Scientist: The target is a gamma carbonic anhydrase family protein, with this sequence: MIETINKKTPQVDPTAFIAPGAVVLGDVELGLQASVWYGCVLRGDINWIRVGAKTNLQDGVIIHVAHRGQGTQVGSEVVVGHRVVLHSCTVGDQALIGIGAVVLDRAHIGAGAIVAAGAVVPPGMEVPAGALAAGVPAKVIREITPEQRQATLGMMERYLEAAVMHGELLRRHDATGGAD

The starting minibinder is: SEDEKILKNFTQEELLRLAEDAARQALALMAEGKFNPKEEELVREGARAIRNGDRITKEDVANLLTLVAVAFQ

The two are predicted to dock like this:
């Protein structure tokens, strides 16, 4: 669940939601109203992980880090889709990382950018702010429209609501299921 | 320029492959009621271009891929 390793304890904002079954350990910071969904693993054992405010890490997201160089930085208001893998990369504010995508060491996803579902962003690749990248290996296709950027923010807002709903469910479960 | 080469790194064959996969997914999502009327128009435009054998543009691919990426969240 939440674990200390190498004398580093995750710093979790009180408003953040962490689903049961998620593993958050070591040098991890979760910002205001961030959400970590079912089956996620944030392993900050050999480098740091930072997750900004209102960012959602959907079911089965894996974040790890390289021993040397940067850790993994995820900005604020980011949508990180189901089963995404982020490894020692930087994700700018309000980006969307599509379901099943992989973002590798030293890659930089610009603010408001979209990484398409299933894409593999190779080490060191830079996706410009507001751009769409897709494919294996990923390539930049073009800039997205303001409407497309707005769609990401709408999904982020839906996940803020979902975190409240799931938080209430789990509190009711604890109140009724915890005989001890 | 090198910037233009980066933005033009997709062959027509690669664009068509991405478009076909994205269109298939977008059409399924549209049938499930996931899109508003403007989004449905974009899906139909992309699918029509593929069906007619038209040259697929980066805009066609971007529209389809972004709709799919958002819808699966």
């Amino acid at each position: 669940m939440i674990e200390t390793i190498n004398k580093k304890t995750p710093q979790v904002d009180p408003t953040a939601f962490i689903a049961p079954g998620a593993v958050v350990l070591g040098d991890v910071e979760l910002g205001l109203q961030a959400s970590v969904w079912y089956g996620c693993v944030l392993r900050g054992d050999i480098n740091w992980i930072r997750v900004g405010a209102k960012t959602n890490l959907q079911d089965g997201v894996i974040i790890h880090v390289a021993h040397r160089g940067q850790g993994t930085q995820v900005g604020s208001e980011v949508v990180v889709g189901h089963r995404v893998v982020l490894h020692s990369c930087t994700v700018g504010d309000q980006a969307l990382i599509g379901i099943g995508a992989v973002v590798l060491d030293r890659a930089h996803i610009g603010a408001g950018a979209i990484v398409a579902a299933g894409a593999v962003v190779p080490p060191g690749m830079e996706v410009p702010a507001g751009a769409l990248a897709a494919g294996v290996p990923a390539k930049v296709i073009r800039e997205i429209t303001p409407e497309q950027r707005q769609a990401t923010l709408g999904m982020m807002e839906r996940y803020l609501e979902a975190a409240v709903m799931h938080g209430e469910l789990l509190r009711r479960h604890d109140a009724t299921g915890g005989a001890d | 320029s090198e910037d233009e080469k980066i933005l033009k790194n997709f062959t027509q064959e690669e664009l068509l492959r991405l478009a076909e996969d994205a269109a298939r997914q977008a059409l399924a999502l549209m049938a499930e009621g996931k899109f508003n009327p403007k989004e449905e128009e974009l899906v139909r435009e992309g699918a029509r271009a593929i069906r007619n054998g038209d040259r697929i543009t980066k805009e066609d691919v971007a529209n389809l891929l972004t709709l799919v990426a958002v819808a699966f969240q």

Colleague: Structures and outcomes alike are computed rather than measured, and reflect how each variant's predicted interface is rated.

Scientist: How does A62I+L65S in the binder fare?

Colleague: It scores below the start, which remains the incumbent. On helix 4, Ala62 originally rests against target Arg142, and Leu65 against target Ala116 and Leu132. The variant has no reliable pose. Serine may sacrifice hydrophobic packing, or isoleucine may crowd the arginine.

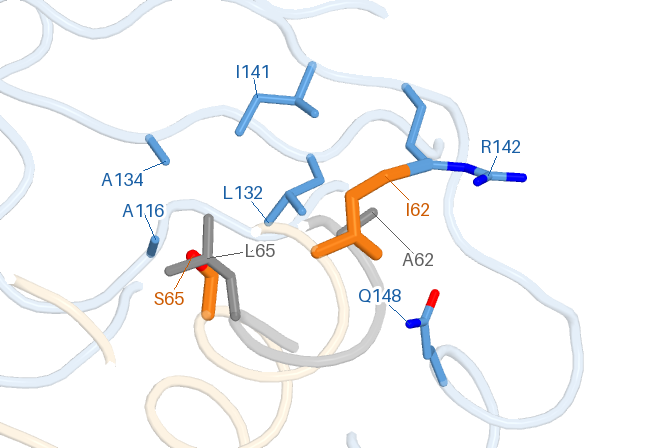
A62I+L65S near target Ala116, Leu132 and Arg142, with old side chains gray, new ones orange and target residues blue. Throughout, dashed lines are the polar contacts of just the one model drawn; the text counts only contacts that most of the models share.

Scientist: What about L7I+F10E?

Colleague: That scores below the incumbent. Leu7 has no stable target contact, while Phe10, in a loop, lies against target Lys139 and Ile141. Replacing its ring with a charge could cost packing, but the variant's placement is uncertain and neither substitution is isolated.

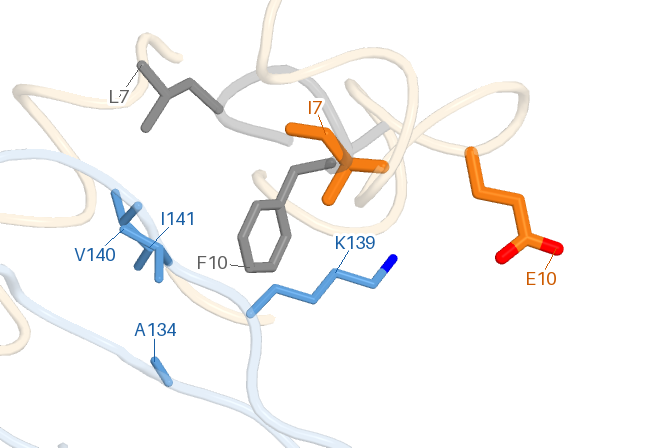
L7I+F10E laid onto the incumbent's pose, near target Lys139, Val140 and Ile141.

Scientist: And A69G+F72Y, both in helix 4?

Colleague: The pair falls below the incumbent. Ala69 grazes target Leu96 and Ile114, and Phe72 meets target Ile99. No dependable pose emerges afterward. Glycine might loosen the helix, or tyrosine's hydroxyl might suit this nonpolar patch poorly.

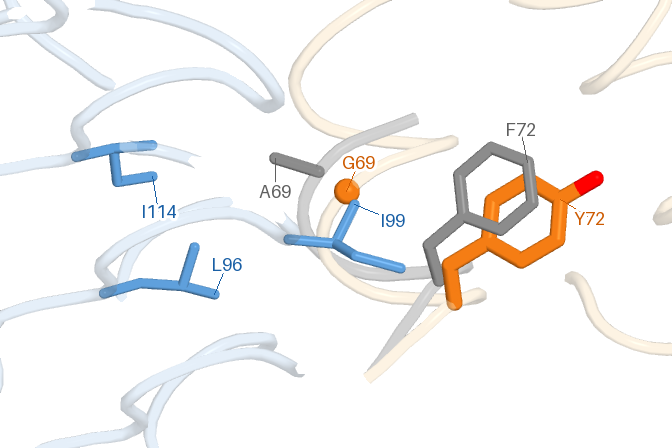
A69G+F72Y beside target Leu96, Ile99 and Ile114.

Scientist: Where does K58E+L65G land?

Colleague: Below the incumbent. Glutamate reverses the charge where Lys58 touches target Ile141, and glycine removes the side chain covering target Ala116 and Leu132. The variant cannot be placed reliably. Both pairs lacking Leu65 lose ground, which suggests that the leucine matters.

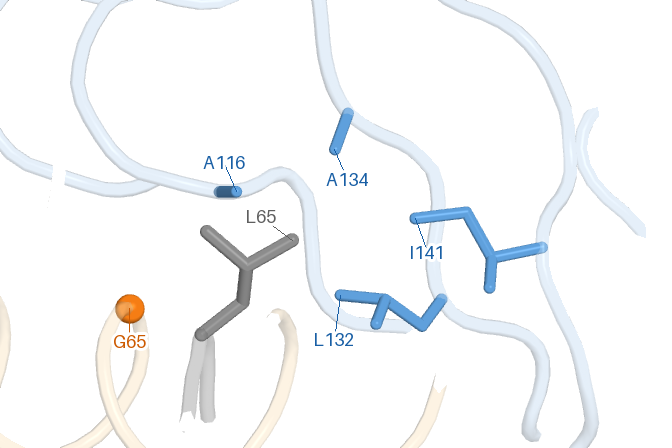
L65G beside target Ala116, Leu132, Ala134 and Ile141.

Scientist: What happens with F10E+A69V?

Colleague: It scores about level with the incumbent and is not kept. Glu10 loses the ring's contacts, while Val69 settles against target Leu96, Ala116 and Ala117. Binder Lys58 and Val61 gain contacts, but binder Gln73 lets go of target Gln58, Val79 and Gly81. Gains and losses may cancel.

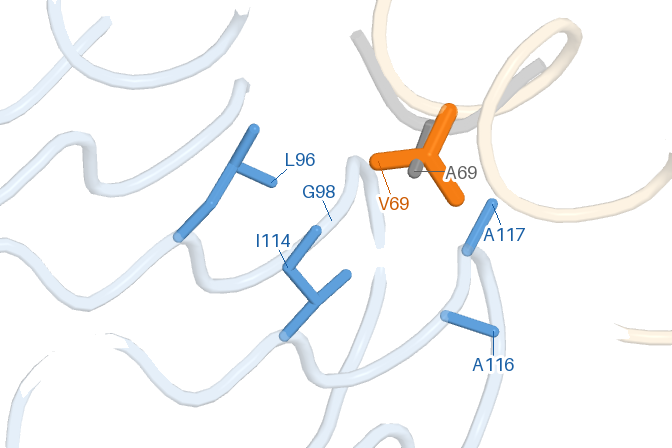
A69V among target Leu96, Ile114, Ala116 and Ala117.

Scientist: How about P37K+R44N?

Colleague: The score is essentially unchanged, so the incumbent stays. Neither helix 3 position holds a target contact before or after, which may explain the indifference, although binder Lys58 picks up target Arg142.

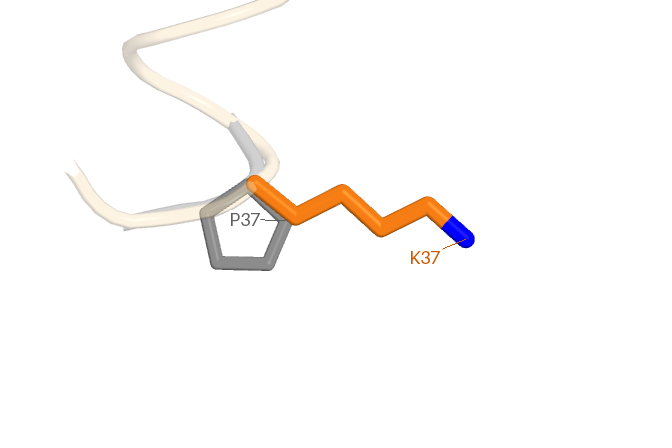
P37K, with no target residue close enough to draw.

Scientist: And F10Q+A69L?

Colleague: This variant scores below the incumbent. Glutamine removes the ring lying on target Lys139 and Ile141, and leucine adds bulk near target Leu96 and Ile114. Leucine may be too large where valine fits, but with two substitutions and no trustworthy pose, that is conjecture.

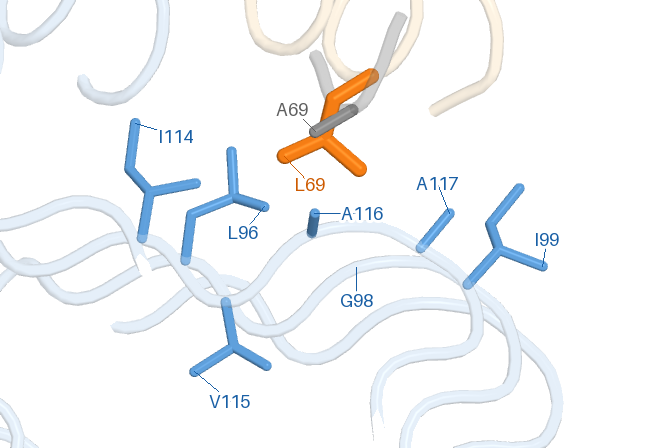
A69L among target Leu96, Ile99, Ile114 and Ala116.

Scientist: What does L18M do?

Colleague: It roughly ties with the incumbent, which stays. Leu18, in helix 2, brushes target Gly135 and Ile141, and methionine still brushes Ile141. A similarly sized hydrophobic side chain seems to serve equally well.

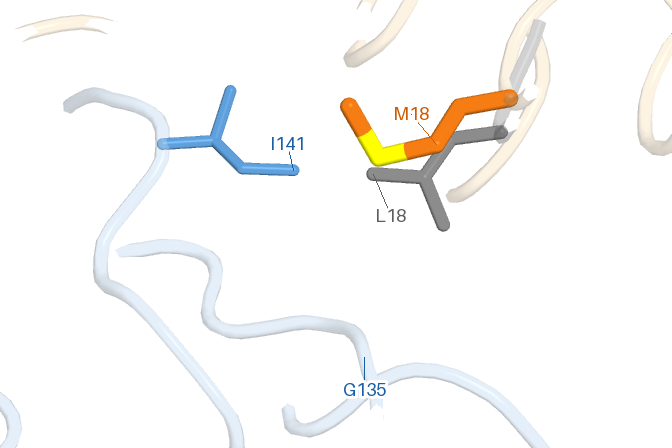
L18M near target Gly135 and Ile141.

Scientist: And E14M, in the same helix?

Colleague: It comes in below the incumbent. Glu14 forms a salt bridge with target Lys139, which uncharged methionine cannot do. The new pose is uncertain, but losing that charge pair is the likely cause.

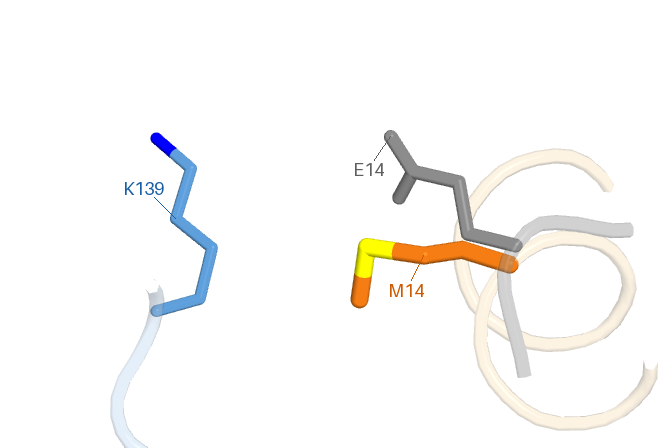
E14M beside target Lys139.

Scientist: How does L18A compare?

Colleague: It scores below the incumbent. Leucine's light contacts with target Gly135 and Ile141 hardly explain that, and the variant has no convincing pose. Since methionine is tolerated, hydrophobic bulk here may support the binder's fold or the interface's edge.

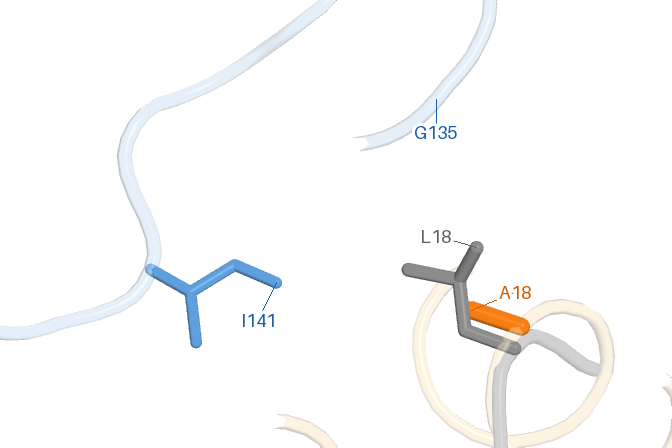
L18A near target Gly135 and Ile141.

Scientist: What about K58T?

Colleague: It scores above the incumbent and takes its place. Lysine leans on target Ile141; threonine keeps that contact and adds both packing and a hydrogen bond with target Arg142. A short, neutral hydroxyl side chain plausibly suits an arginine neighbor better than another positive charge. Binder Ile6 and Phe10 also reach target Val140, and binder Val61 reaches target Ile141, while binder Glu59 eases off the arginine.

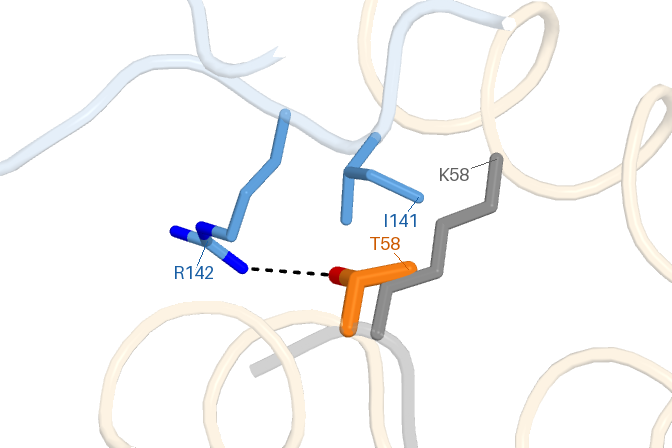
K58T beside target Ile141 and Arg142.

Scientist: With Thr58 in place, what does T66Y+Q73V give?

Colleague: About the same score, so neither substitution is kept. Tyr66 still touches target Ile114 and Gln148, but loses threonine's hydrogen bond to Gln148 and its contact with target Leu132. At the binder's tip, Gln73 hydrogen-bonds to target Gln58, Gly81, His82 and Tyr159, whereas valine retains only packing against target Val79 and Met155. Binder Val70 gains Met155 too. Those hydrogen bonds appear dispensable, or their loss is offset.

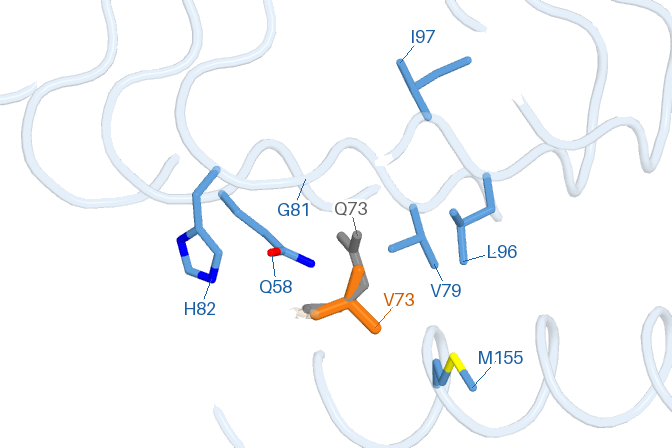
Q73V among target Gln58, Val79, His82 and Met155.

Scientist: And L65V?

Colleague: That drops below the incumbent. Valine touches target Ala116 and Leu132 as leucine does, and binder Leu18 gains target Ala134, so the contacts don't explain the drop. The shorter, beta-branched valine may fill the space less well or favor the helix less.

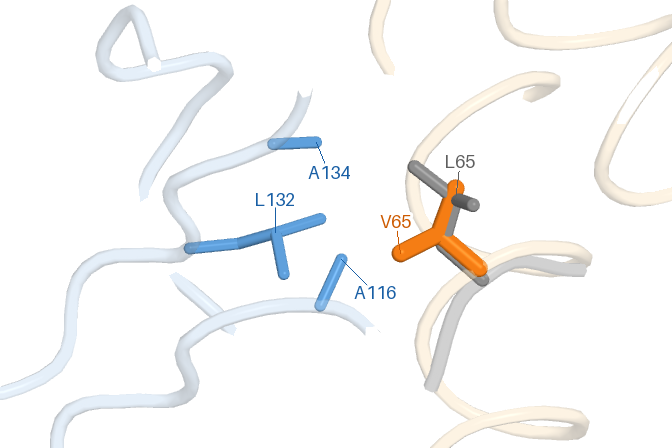
L65V beside target Ala116, Leu132 and Ala134.

Scientist: How does L7D+E59K fare?

Colleague: It scores far above the incumbent and replaces it. Position 7 still has no lasting target contact. Lys59 lies against target Arg142, which Glu59 only skims, and binder Asp3 gains a salt bridge to that arginine. The recently added contacts with target Val140 disappear, as does binder Val61's with target Ile141. The altered charges may help position helix 1 for the bridge, but neither substitution can be credited alone.

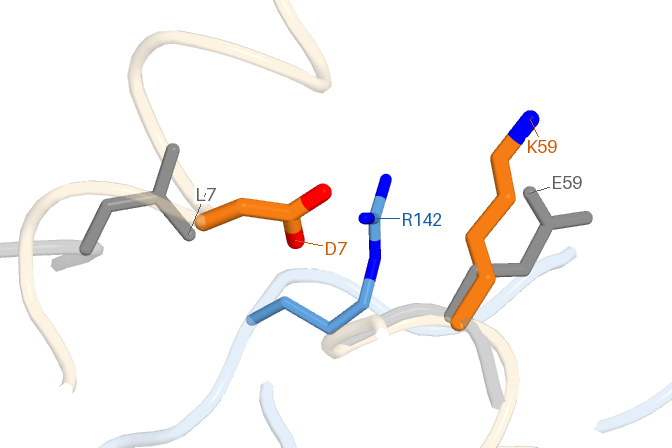
L7D+E59K with target Arg142.

Scientist: What happens with D3W?

Colleague: The variant lands far below the incumbent. Tryptophan spreads over target Ala131, Arg142 and Glu143 and hydrogen-bonds to Glu143, but the salt bridge goes, along with binder Ile6's contact with the arginine. The charge pair appears more valuable than the added surface.

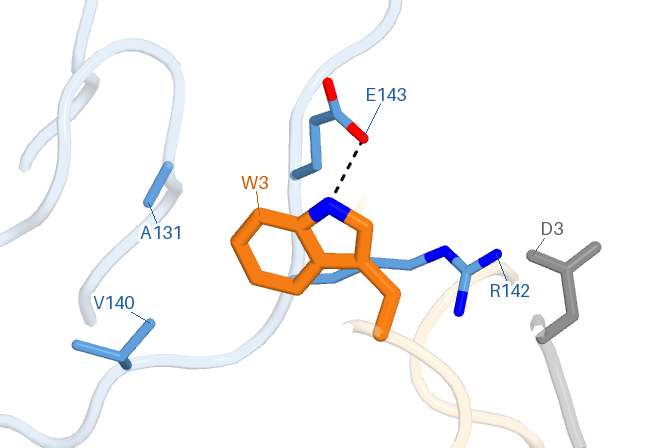
D3W near target Ala131, Arg142 and Glu143, with the old binder laid onto the new pose.

Scientist: And I56L+Q73V?

Colleague: This pair scores above the incumbent and is kept. Loop position 56 has no stable target contact with either side chain. Val73 gives up glutamine's hydrogen bonds but nestles against target Val79, Leu96 and Met155, and binder Val70 gains Met155. Valine plausibly suits this nonpolar patch. However, Q73V only ties when paired with T66Y on an earlier incumbent, so tyrosine may mask a benefit there, or Leu56 may help indirectly here.

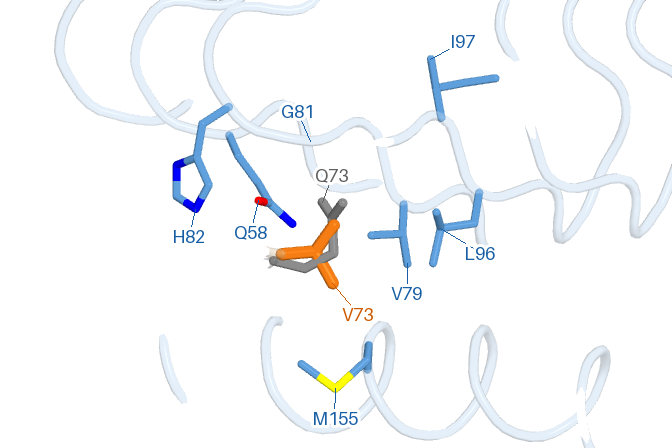
Q73V among target Val79, Leu96 and Met155.

Scientist: Which design is best overall?

Colleague: The one carrying L7D+I56L+K58T+E59K+Q73V. It scores far above the start, with a confidently predicted interface. Its sequence is: SEDEKIDKNFTQEELLRLAEDAARQALALMAEGKFNPKEEELVREGARAIRNGDRLTTKDVANLLTLVAVAFV

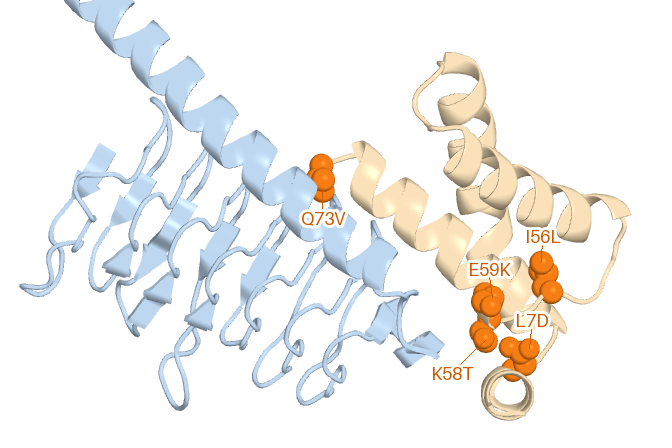
The final complex, with the target pale blue, the binder pale orange and side chains that differ from the start as orange spheres.

Scientist: So what does this target want from a binder?

Colleague: Along the target strand from Lys139 to Arg142, the predictions favor acidic partners: binder Glu14 for Lys139 and binder Asp3 for Arg142. They also favor a small hydrogen-bonding side chain at binder position 58. Binder Ile6, Lys59 and Ala62 surround the arginine, while binder Phe10 covers target Ile141.

Further along helix 4, they favor mostly nonpolar packing. Binder Leu65 sits on target Ala116 and Leu132, binder Phe72 on target Ile99, and binder Val70 and Val73 around target Met155. Binder Asn63 and Thr66 add hydrogen bonds to target Gln148.

For predicted binding, avoid swapping the acids at binder positions 3 and 14 for hydrophobic residues, or shrinking Leu18 or Leu65. Glycine or leucine at position 69 also warrants caution, though that evidence comes only from paired substitutions.